# Reading the Face of a Luteimonas Monooxygenase

What does a small protein do with a methionine that sits on an enzyme's surface, where a helix gives way to a loop? That residue, together with the greasy patch and the arginines around it, is the site explored here. The target is an antibiotic biosynthesis monooxygenase from Luteimonas, and the binder is a 77-residue minibinder.

Target sequence: MPTSHADARYGLTGTMRATPGNRDAVVALLLRDVAELKPAGCHLYVVGLDPEDADLIRVTEVWDSRQAHRDSLQLPSVRAAIAEAMPMLTGEFTRTEFSAVGGLGLPE

Starting binder: DSDEDVEEVAKKIIEEAKEKYSDEQEAFQFIKRVLDEYEKNPSLLKRHFGFDVDESEMKSIRAKVMLLFFDYYIFGN

A model of the two together, with the target as the first chain:
Amino acid sequence: MPTSHADARYGLTGTMRATPGNRDAVVALLLRDVAELKPAGCHLYVVGLDPEDADLIRVTEVWDSRQAHRDSLQLPSVRAAIAEAMPMLTGEFTRTEFSAVGGLGLPE
Amino acid sequence: DSDEDVEEVAKKIIEEAKEKYSDEQEAFQFIKRVLDEYEKNPSLLKRHFGFDVDESEMKSIRAKVMLLFFDYYIFGN
């Protein structure tokens, strides 16, 4: 049963670079309080370690909408995590947005 | 009130970064330096804005500046 693209959810995949020695600490902050993301409209939140670059973190997310993702940054837990992570980040970010049309583990 | 003070400082920092840097990494490092300077020398913040902030407010400023940074530099809004 294919879902109409008009019902597609907001997909986001990207990277951030931790300063040397801080990748695990940044990952811990990214994974703190993640249960709060679901009621905010998150359907997928995966934090990964790059296998070749010891400082690089990969994140892949799916949200109800781009606005839901943007609103989630206002959550007190997310704001706290961002403020605490900032000193351990280089400022190198990548991101790719996509229309998440479906997938195993995603709601219809 | 303190929410208005946090917003004022954060908006000023991001506006200065936008004026000086189009590159997101350069802007990020500038913002990080400014916030570090205010944390080290709170009298500098008071001189620039006319009010004091405590540690909780300083953390709120950092969070708000980072939200504005992501909104403008990373997501293009």
């Amino acid at each position: 049963m294919p879902t109409s693209h008009a019902d597609a959810r907001y997909g986001l995949t990207g990277t951030m670079r931790a300063t040397p020695g801080n990748r695990d600490a940044v990952v811990a902050l990214l994974l703190r309080d993640v249960a709060e993301l679901k009621p905010a409209g998150c359907h997928l939140y995966v934090v990964g370690l790059d296998p070749e670059d010891a400082d690089l973190i990969r994140v892949t997310e799916v949200w109800d909408s781009r606005q839901a993702h943007r609103d989630s940054l206002q959550l007190p837990s997310v704001r706290a995590a961002i403020a605490e992570a900032m000193p351990m980040l280089t400022g190198e970010f990548t991101r790719t947005e996509f229309s998440a049309v479906g997938g195993l583990g995603l709601p219809e | 009130d303190s929410d208005e003070d946090v917003e004022e400082v954060a908006k000023k920092i991001i506006e200065e970064a936008k004026e000086k840097y189009s590159d997101e990494q350069e802007a990020f490092q500038f913002i990080k330096r400014v916030l570090d300077e205010y944390e080290k020398n709170p009298s500098l913040l008071k001189r620039h804005f006319g009010f004091d902030v405590d540690e909780s407010e300083m953390k709120s400023i950092r969070a708000k500046v980072m939200l504005l940074f992501f909104d403008y530099y990373i997501f293009g809004n």

The methionine is the target's M86. Around it lie I82, A83, P87 and L89, with F93 on a neighboring strand and R66, R70, R79 and R95 supplying positive charge. The binder meets this surface mainly with helix 2, helix 4 and the short loop that ends its chain. All structures and binding effects here are computed estimates, and only experiments could confirm them.

The parent is the best design so far. It begins as the starting binder and changes only when a trial is predicted to beat it.

## The end of helix 4 and the lysine of helix 2

Problem. Trial 1 makes three replacements: I to V at position 31, Y to N at position 73 and I to E at position 74. In the parent, I31 on helix 2 rests against the target's M86. Near the end of helix 4, Y73 and I74 each make a backbone hydrogen bond to R95, and I74 also lies against F93 and R95. True or false: the triple variant is predicted to bind less tightly than the parent?

Solution. True, and by a large margin, so the parent stays. V31 keeps M86, but N73 and E74 hold nothing on the target. An acid is probably a poor substitute for a greasy side chain beside F93, though the three replacements can't be separated.

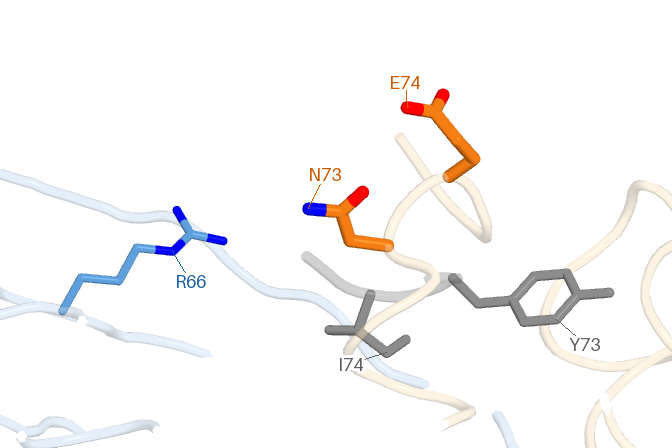
Y73N and I74E near the target's R66, with the old side chains gray, the new ones orange and the target's residues blue. The close-ups each come from a single predicted structure, whose polar contacts are dashed; the text counts only contacts that most of the models share.

Problem. Trial 2 is K to F at position 32, on helix 2. K32's side chain hydrogen-bonds to the backbone of P87 and L89 and lies along P87. What is your best estimate: does the replacement strengthen, weaken or preserve binding?

Solution. It weakens it greatly, by this estimate, and the parent stays. F32 touches M86 and P87, but a phenylalanine side chain can't hydrogen-bond. The likely lesson is that greasy contact doesn't repay the lost polar ones.

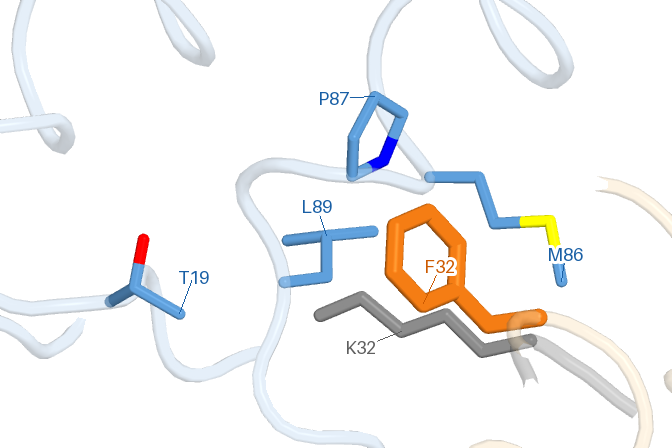
K32F beside the target's T19, M86, P87 and L89.

Problem. Trial 3 is D to Y at position 71, on helix 4, where D71 forms a salt bridge with the target's R70. Can the variant out-bind the parent in the model?

Solution. No, it falls far short, and the parent stays. Y71 finds no lasting partner, and the whole binder is modelled in a different pose. Losing a negative charge among arginines probably hurts.

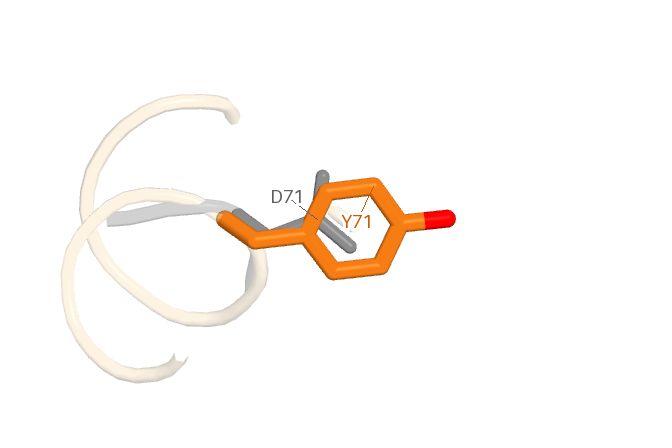
D71Y, with no target residue close enough to be drawn.

## The middle of helix 4

Problem. Trial 4 is R to G at position 62, on helix 4. R62 lies against A83 and M86. Is the replacement expected to increase the binder's affinity?

Solution. No; a decrease is expected, and the parent stays. G62 has no side chain to offer, and nearby I31 loses M86 while K32 loses its hydrogen bond to P87. The simplest inference is that the bare position leaves part of the surface uncovered.

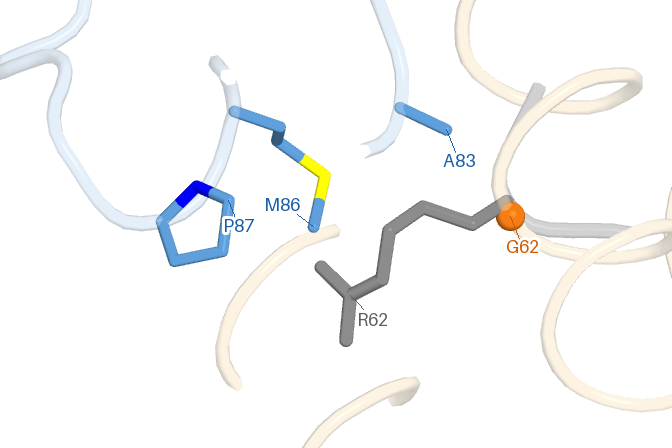
R62G near the target's A83, M86 and P87.

Problem. Trial 5 is F to M at position 69, on helix 4, where F69 rests on F93. Would swapping the parent for this variant improve the predicted hit?

Solution. No, it is a severe setback, and the parent stays. The model doesn't place M69 reliably, so the contacts can't explain the loss.

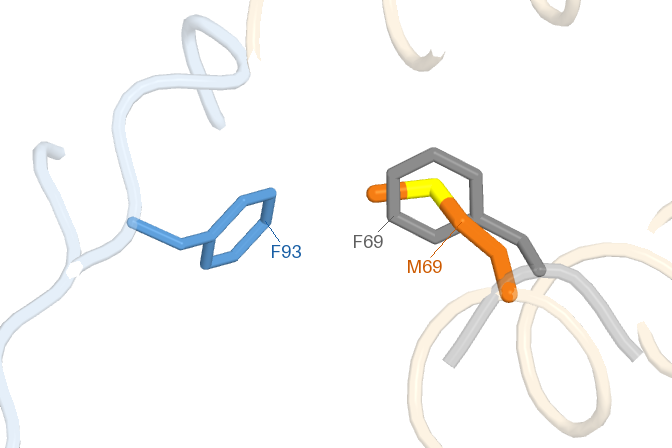
F69M near the target's F93.

Problem. Trial 6 returns to position 71 with D to L. The parent still has D71 paired with R70. True or false: the variant is predicted to bind less tightly?

Solution. True, and the parent stays. Unlike Y71, L71 does find neighbors, R70 and L73. Contact alone is evidently not enough, which fits the idea that this position needs its negative charge.

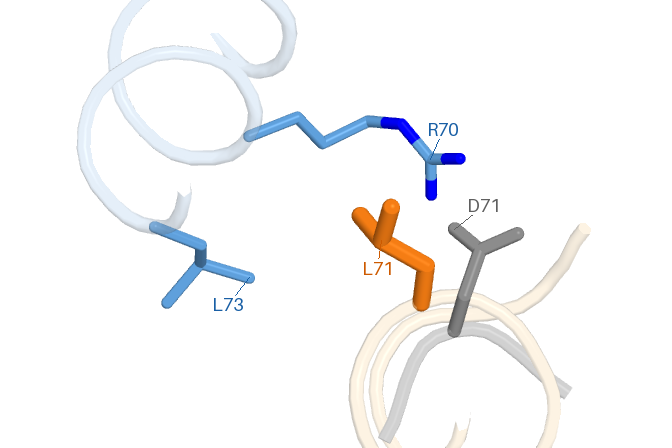
D71L beside the target's R70 and L73.

Problem. Trial 7 is L to K at position 67, on helix 4. L67 nestles against L73 and R79. Does the replacement strengthen, weaken or preserve binding, by your best estimate?

Solution. It weakens it greatly, by this estimate, and the parent stays. K67 reaches Q74 instead, and the end loop loses its hydrogen bonds to R66. Putting a positive charge near R79, in place of a greasy side chain, is a likely cause.

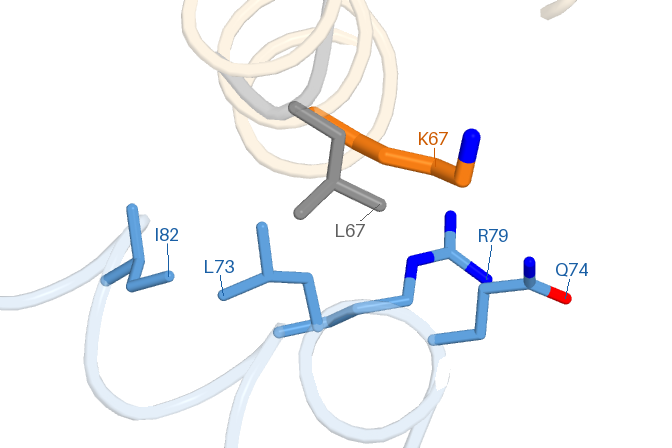
L67K near the target's L73, Q74, R79 and I82.

## Around the methionine

Problem. Trial 8 makes K to Q at position 32, A to F at position 63 and F to Y at position 75. K32 holds the backbone of P87 and L89, A63 on helix 4 touches R79, and F75 in the end loop covers L12 and H69 while its backbone hydrogen-bonds to R66. Can the triple variant out-bind the parent in the model?

Solution. No, it falls far short, and the parent stays. Q32 now hydrogen-bonds to the backbone of M86, F63 spreads over L73, Q74, R79 and I82, and Y75 moves to R95. New contacts are plentiful, yet old ones vanish, including F70's with I82. The bulk of F63 may disturb the fit, but no single replacement can be blamed.

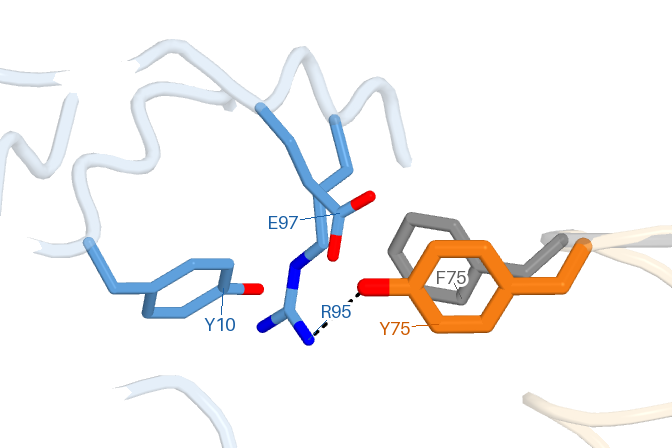
F75Y near the target's Y10, R95 and E97.

Problem. Trial 9 is M to Y at position 66, on helix 4. M66 sits against I82 and M86. Is the replacement expected to increase affinity?

Solution. Yes, an increase is expected, and this variant becomes the parent. Y66 covers M86 and P87 as the pose shifts. L67 gains I82 and A83, and F69 gains M86, although F28 lets go of F93. A broad aromatic ring probably suits this greasy patch.

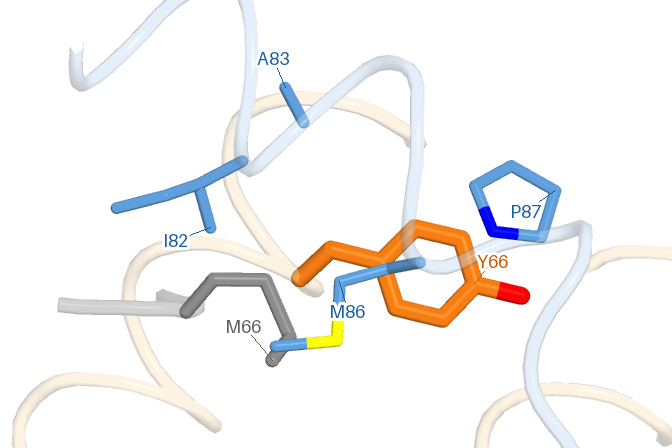
M66Y among the target's I82, A83, M86 and P87.

Problem. Trial 10 adds V to E at position 6, E to S at position 57 and L to K at position 67 to the new parent. V6 on helix 1 and E57 on helix 4 touch nothing on the target, while L67 now meets R79, I82 and A83. Would this swap improve the predicted hit?

Solution. No, it is a severe setback, and the parent keeps M at no position but Y at 66. None of the three new side chains is placed reliably. L67K alone also failed badly in the earlier parent, so it is a natural suspect, but not a proven one here.

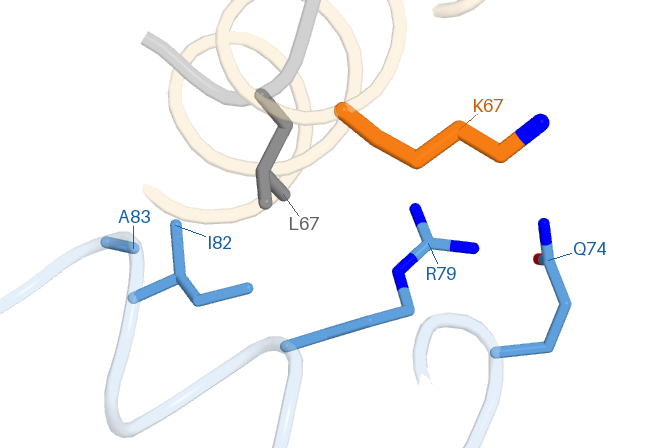
L67K near the target's Q74, R79, I82 and A83.

## The end loop and the edge of helix 2

Problem. Trial 11 makes R to K at position 62, G to P at position 76 and N to Q at position 77. After the shift in pose, R62 only grazes P87, and G76 and N77 in the end loop touch nothing. True or false: the variant is predicted to bind less tightly?

Solution. False; it is predicted to bind more tightly, and all three replacements join the parent. The new contacts are faint: P76 brushes R66 and R70, Q77 brushes R70, and K62 has none. K32 also regains its hydrogen bond to the backbone of L89. Proline may stiffen the loop, but the credit can't be divided.

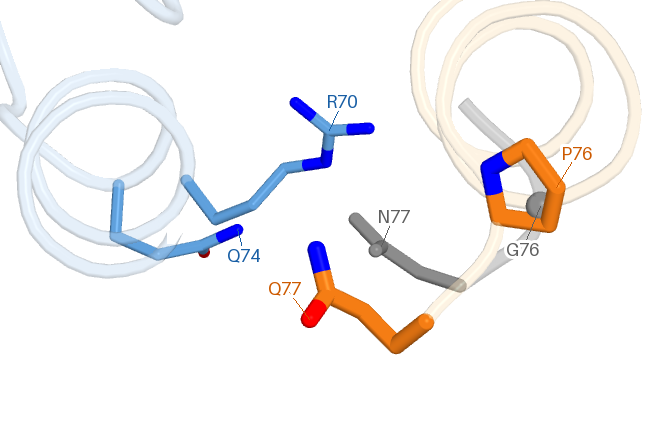
G76P and N77Q near the target's R70 and Q74.

Problem. Trial 12 is Q to K at position 25, on helix 2, where Q25 lies against G91 and E92. What is your best estimate: stronger, weaker or preserved?

Solution. Preserved, by this estimate, and the parent stays. K25 keeps both neighbors and adds a salt bridge with E92. The cost of pulling two charges out of water may cancel the gain.

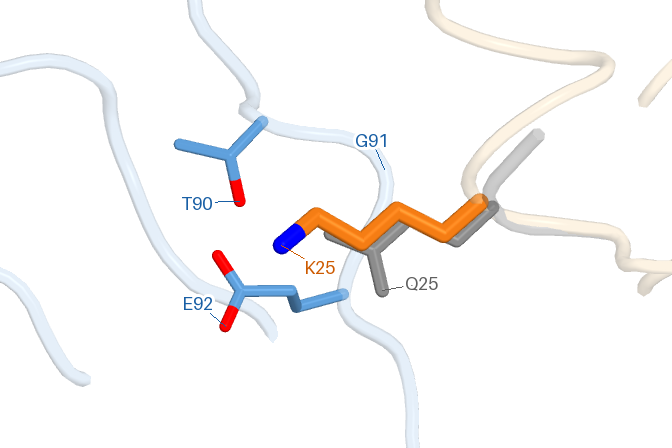
Q25K beside the target's T90, G91 and E92.

Problem. Trial 13 combines Q to K at position 25 with V to A at position 53 and D to N at position 71. Q25 has the same neighbors as before, V53 in a loop touches nothing, and D71 now pairs with R79. Can this variant out-bind the parent in the model?

Solution. No, it falls short, and the parent stays. K25 again finds E92, A53 remains idle, and N71 merely grazes Q74. Since Q25K alone is neutral, suspicion falls on the lost charge at position 71, though V53A is never tested by itself.

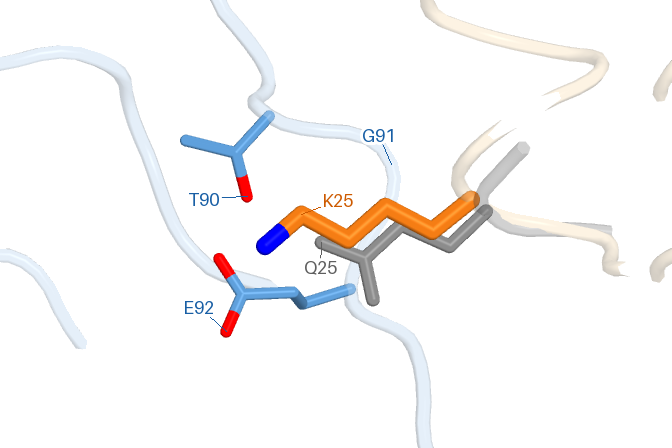
Q25K beside the target's T90, G91 and E92.

Problem. Trial 14 makes D to N at position 71, F to Y at position 75 and Q to N at position 77. D71 pairs with R79, F75 covers L12, H69, R70, L73 and R95, and Q77 brushes R70. Is an increase in affinity expected?

Solution. No; a large decrease is expected, and the parent stays. Y75 keeps every neighbor of F75, and N77 still grazes R66 and R70. The clearest loss is the salt bridge, so N71 is the likeliest weak point, but the trio remains unseparated.

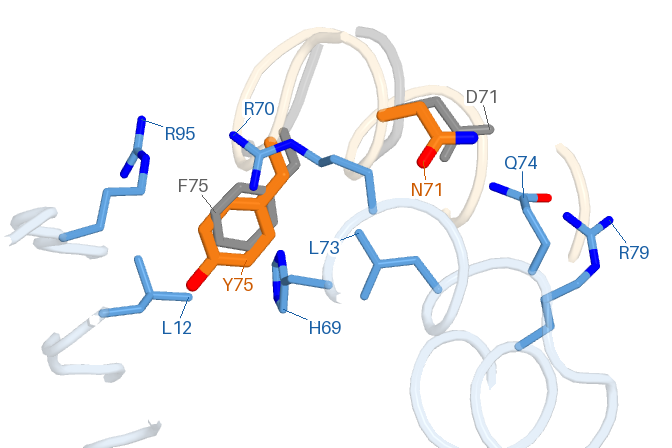
D71N and F75Y among the target's L12, H69, R70, L73, Q74, R79 and R95.

## Charge and greasy cover on helices 2 and 4

Problem. Trial 15 is K to D at position 64, on helix 4. K64 touches nothing on the target. Would the swap improve the predicted hit?

Solution. No, it is a setback, and the parent stays, even though D64 forms a salt bridge with R79. Y66 loses P87, L67 loses A83 and F69 loses M86. The new charge pair probably doesn't repay that lost greasy contact.

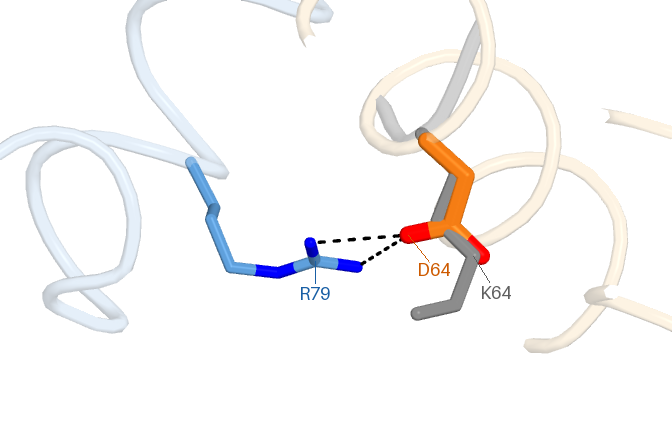
K64D near the target's R79.

Problem. Trial 16 makes F to I at position 28, D to F at position 71 and F to A at position 75. F28 on helix 2 covers M86, L89, T90 and G91, D71 pairs with R79, and F75 covers its five neighbors. True or false: the variant is predicted to bind less tightly?

Solution. True, by a wide margin, and the parent stays. I28 keeps only M86, F71 meets L73, and A75 grazes L73. Two aromatic rings and a charge disappear together, so their shares are unknown.

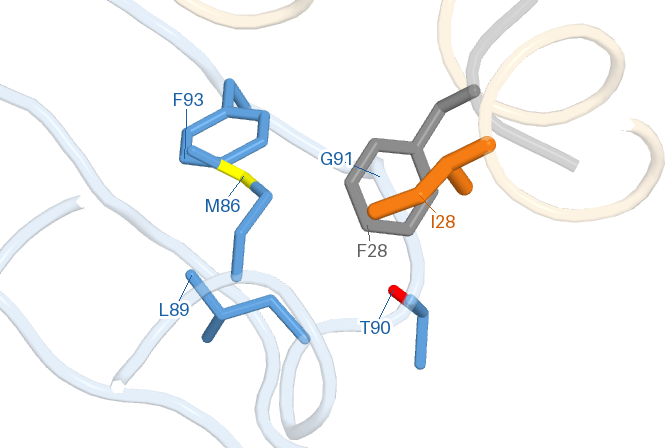
F28I near the target's M86, L89, T90, G91 and F93.

Problem. Trial 17 makes Q to K at position 25, K to Q at position 59 and F to Y at position 75. Q25 lies against G91 and E92, K59 on helix 4 is idle, and F75 covers L12, H69, R70, L73 and R95. Stronger, weaker or preserved, by your best estimate?

Solution. Preserved, by this estimate, and the parent stays. K25 pairs with E92, Q59 is idle, and Y75 keeps all five neighbors. Tyrosine retains the aromatic ring, which may be what matters most at position 75.

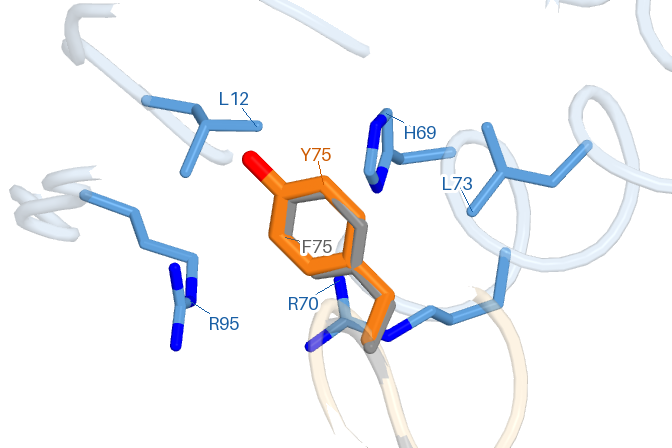
F75Y among the target's L12, H69, R70, L73 and R95.

Problem. Trial 18 is F to L at position 70, on helix 4, where F70 touches L73, I82 and M86. Can the variant out-bind the parent in the model?

Solution. No, it falls short, and the parent stays. L70 keeps I82 and M86 but loses L73, probably because its side chain is smaller and lacks the ring.

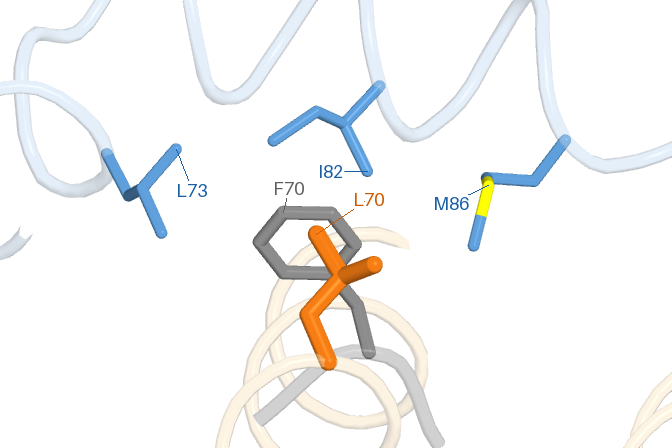
F70L near the target's L73, I82 and M86.

## The face as a whole

The best design overall is therefore the parent left by trial 11: the starting binder with M66Y, R62K, G76P and N77Q.

Final binder: DSDEDVEEVAKKIIEEAKEKYSDEQEAFQFIKRVLDEYEKNPSLLKRHFGFDVDESEMKSIKAKVYLLFFDYYIFPQ

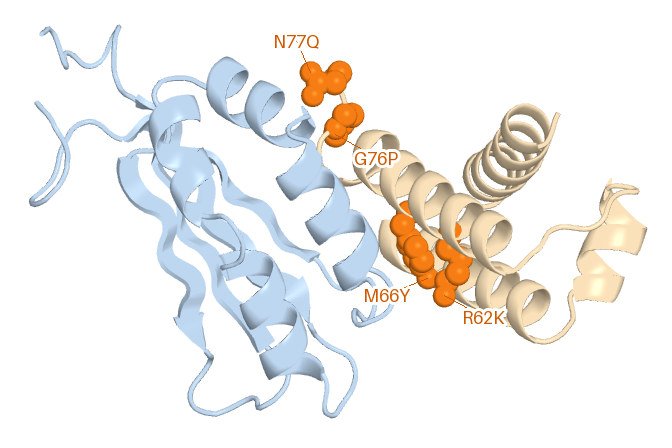
The whole final complex, with the target pale blue, the binder pale orange and the side chains that differ from the start shown as orange spheres.

What does this target want from a binder? The predictions favor broad greasy cover around M86, framed by well-placed polar groups.

On helix 4, they favor tyrosine over methionine at position 66, leucine over lysine at 67, and phenylalanine at 69 and 70. They favor aspartate at 71, near R70 and R79: every replacement tried there accompanies a loss, two of them on their own. On helix 2, they favor lysine at 32, which reaches the backbone of P87 and L89. Phenylalanine at 28 looks valuable too, but it was only replaced alongside others.

In the end loop, an aromatic side chain at 75 seems right, and tyrosine appears tolerable. Position 25 accepts glutamine or lysine.

What should be avoided? The predictions speak against a lysine at 67, a glycine at 62 in the original pose, and an acid at 64, even one that finds an arginine. A new contact is worth having only if the old ones survive it.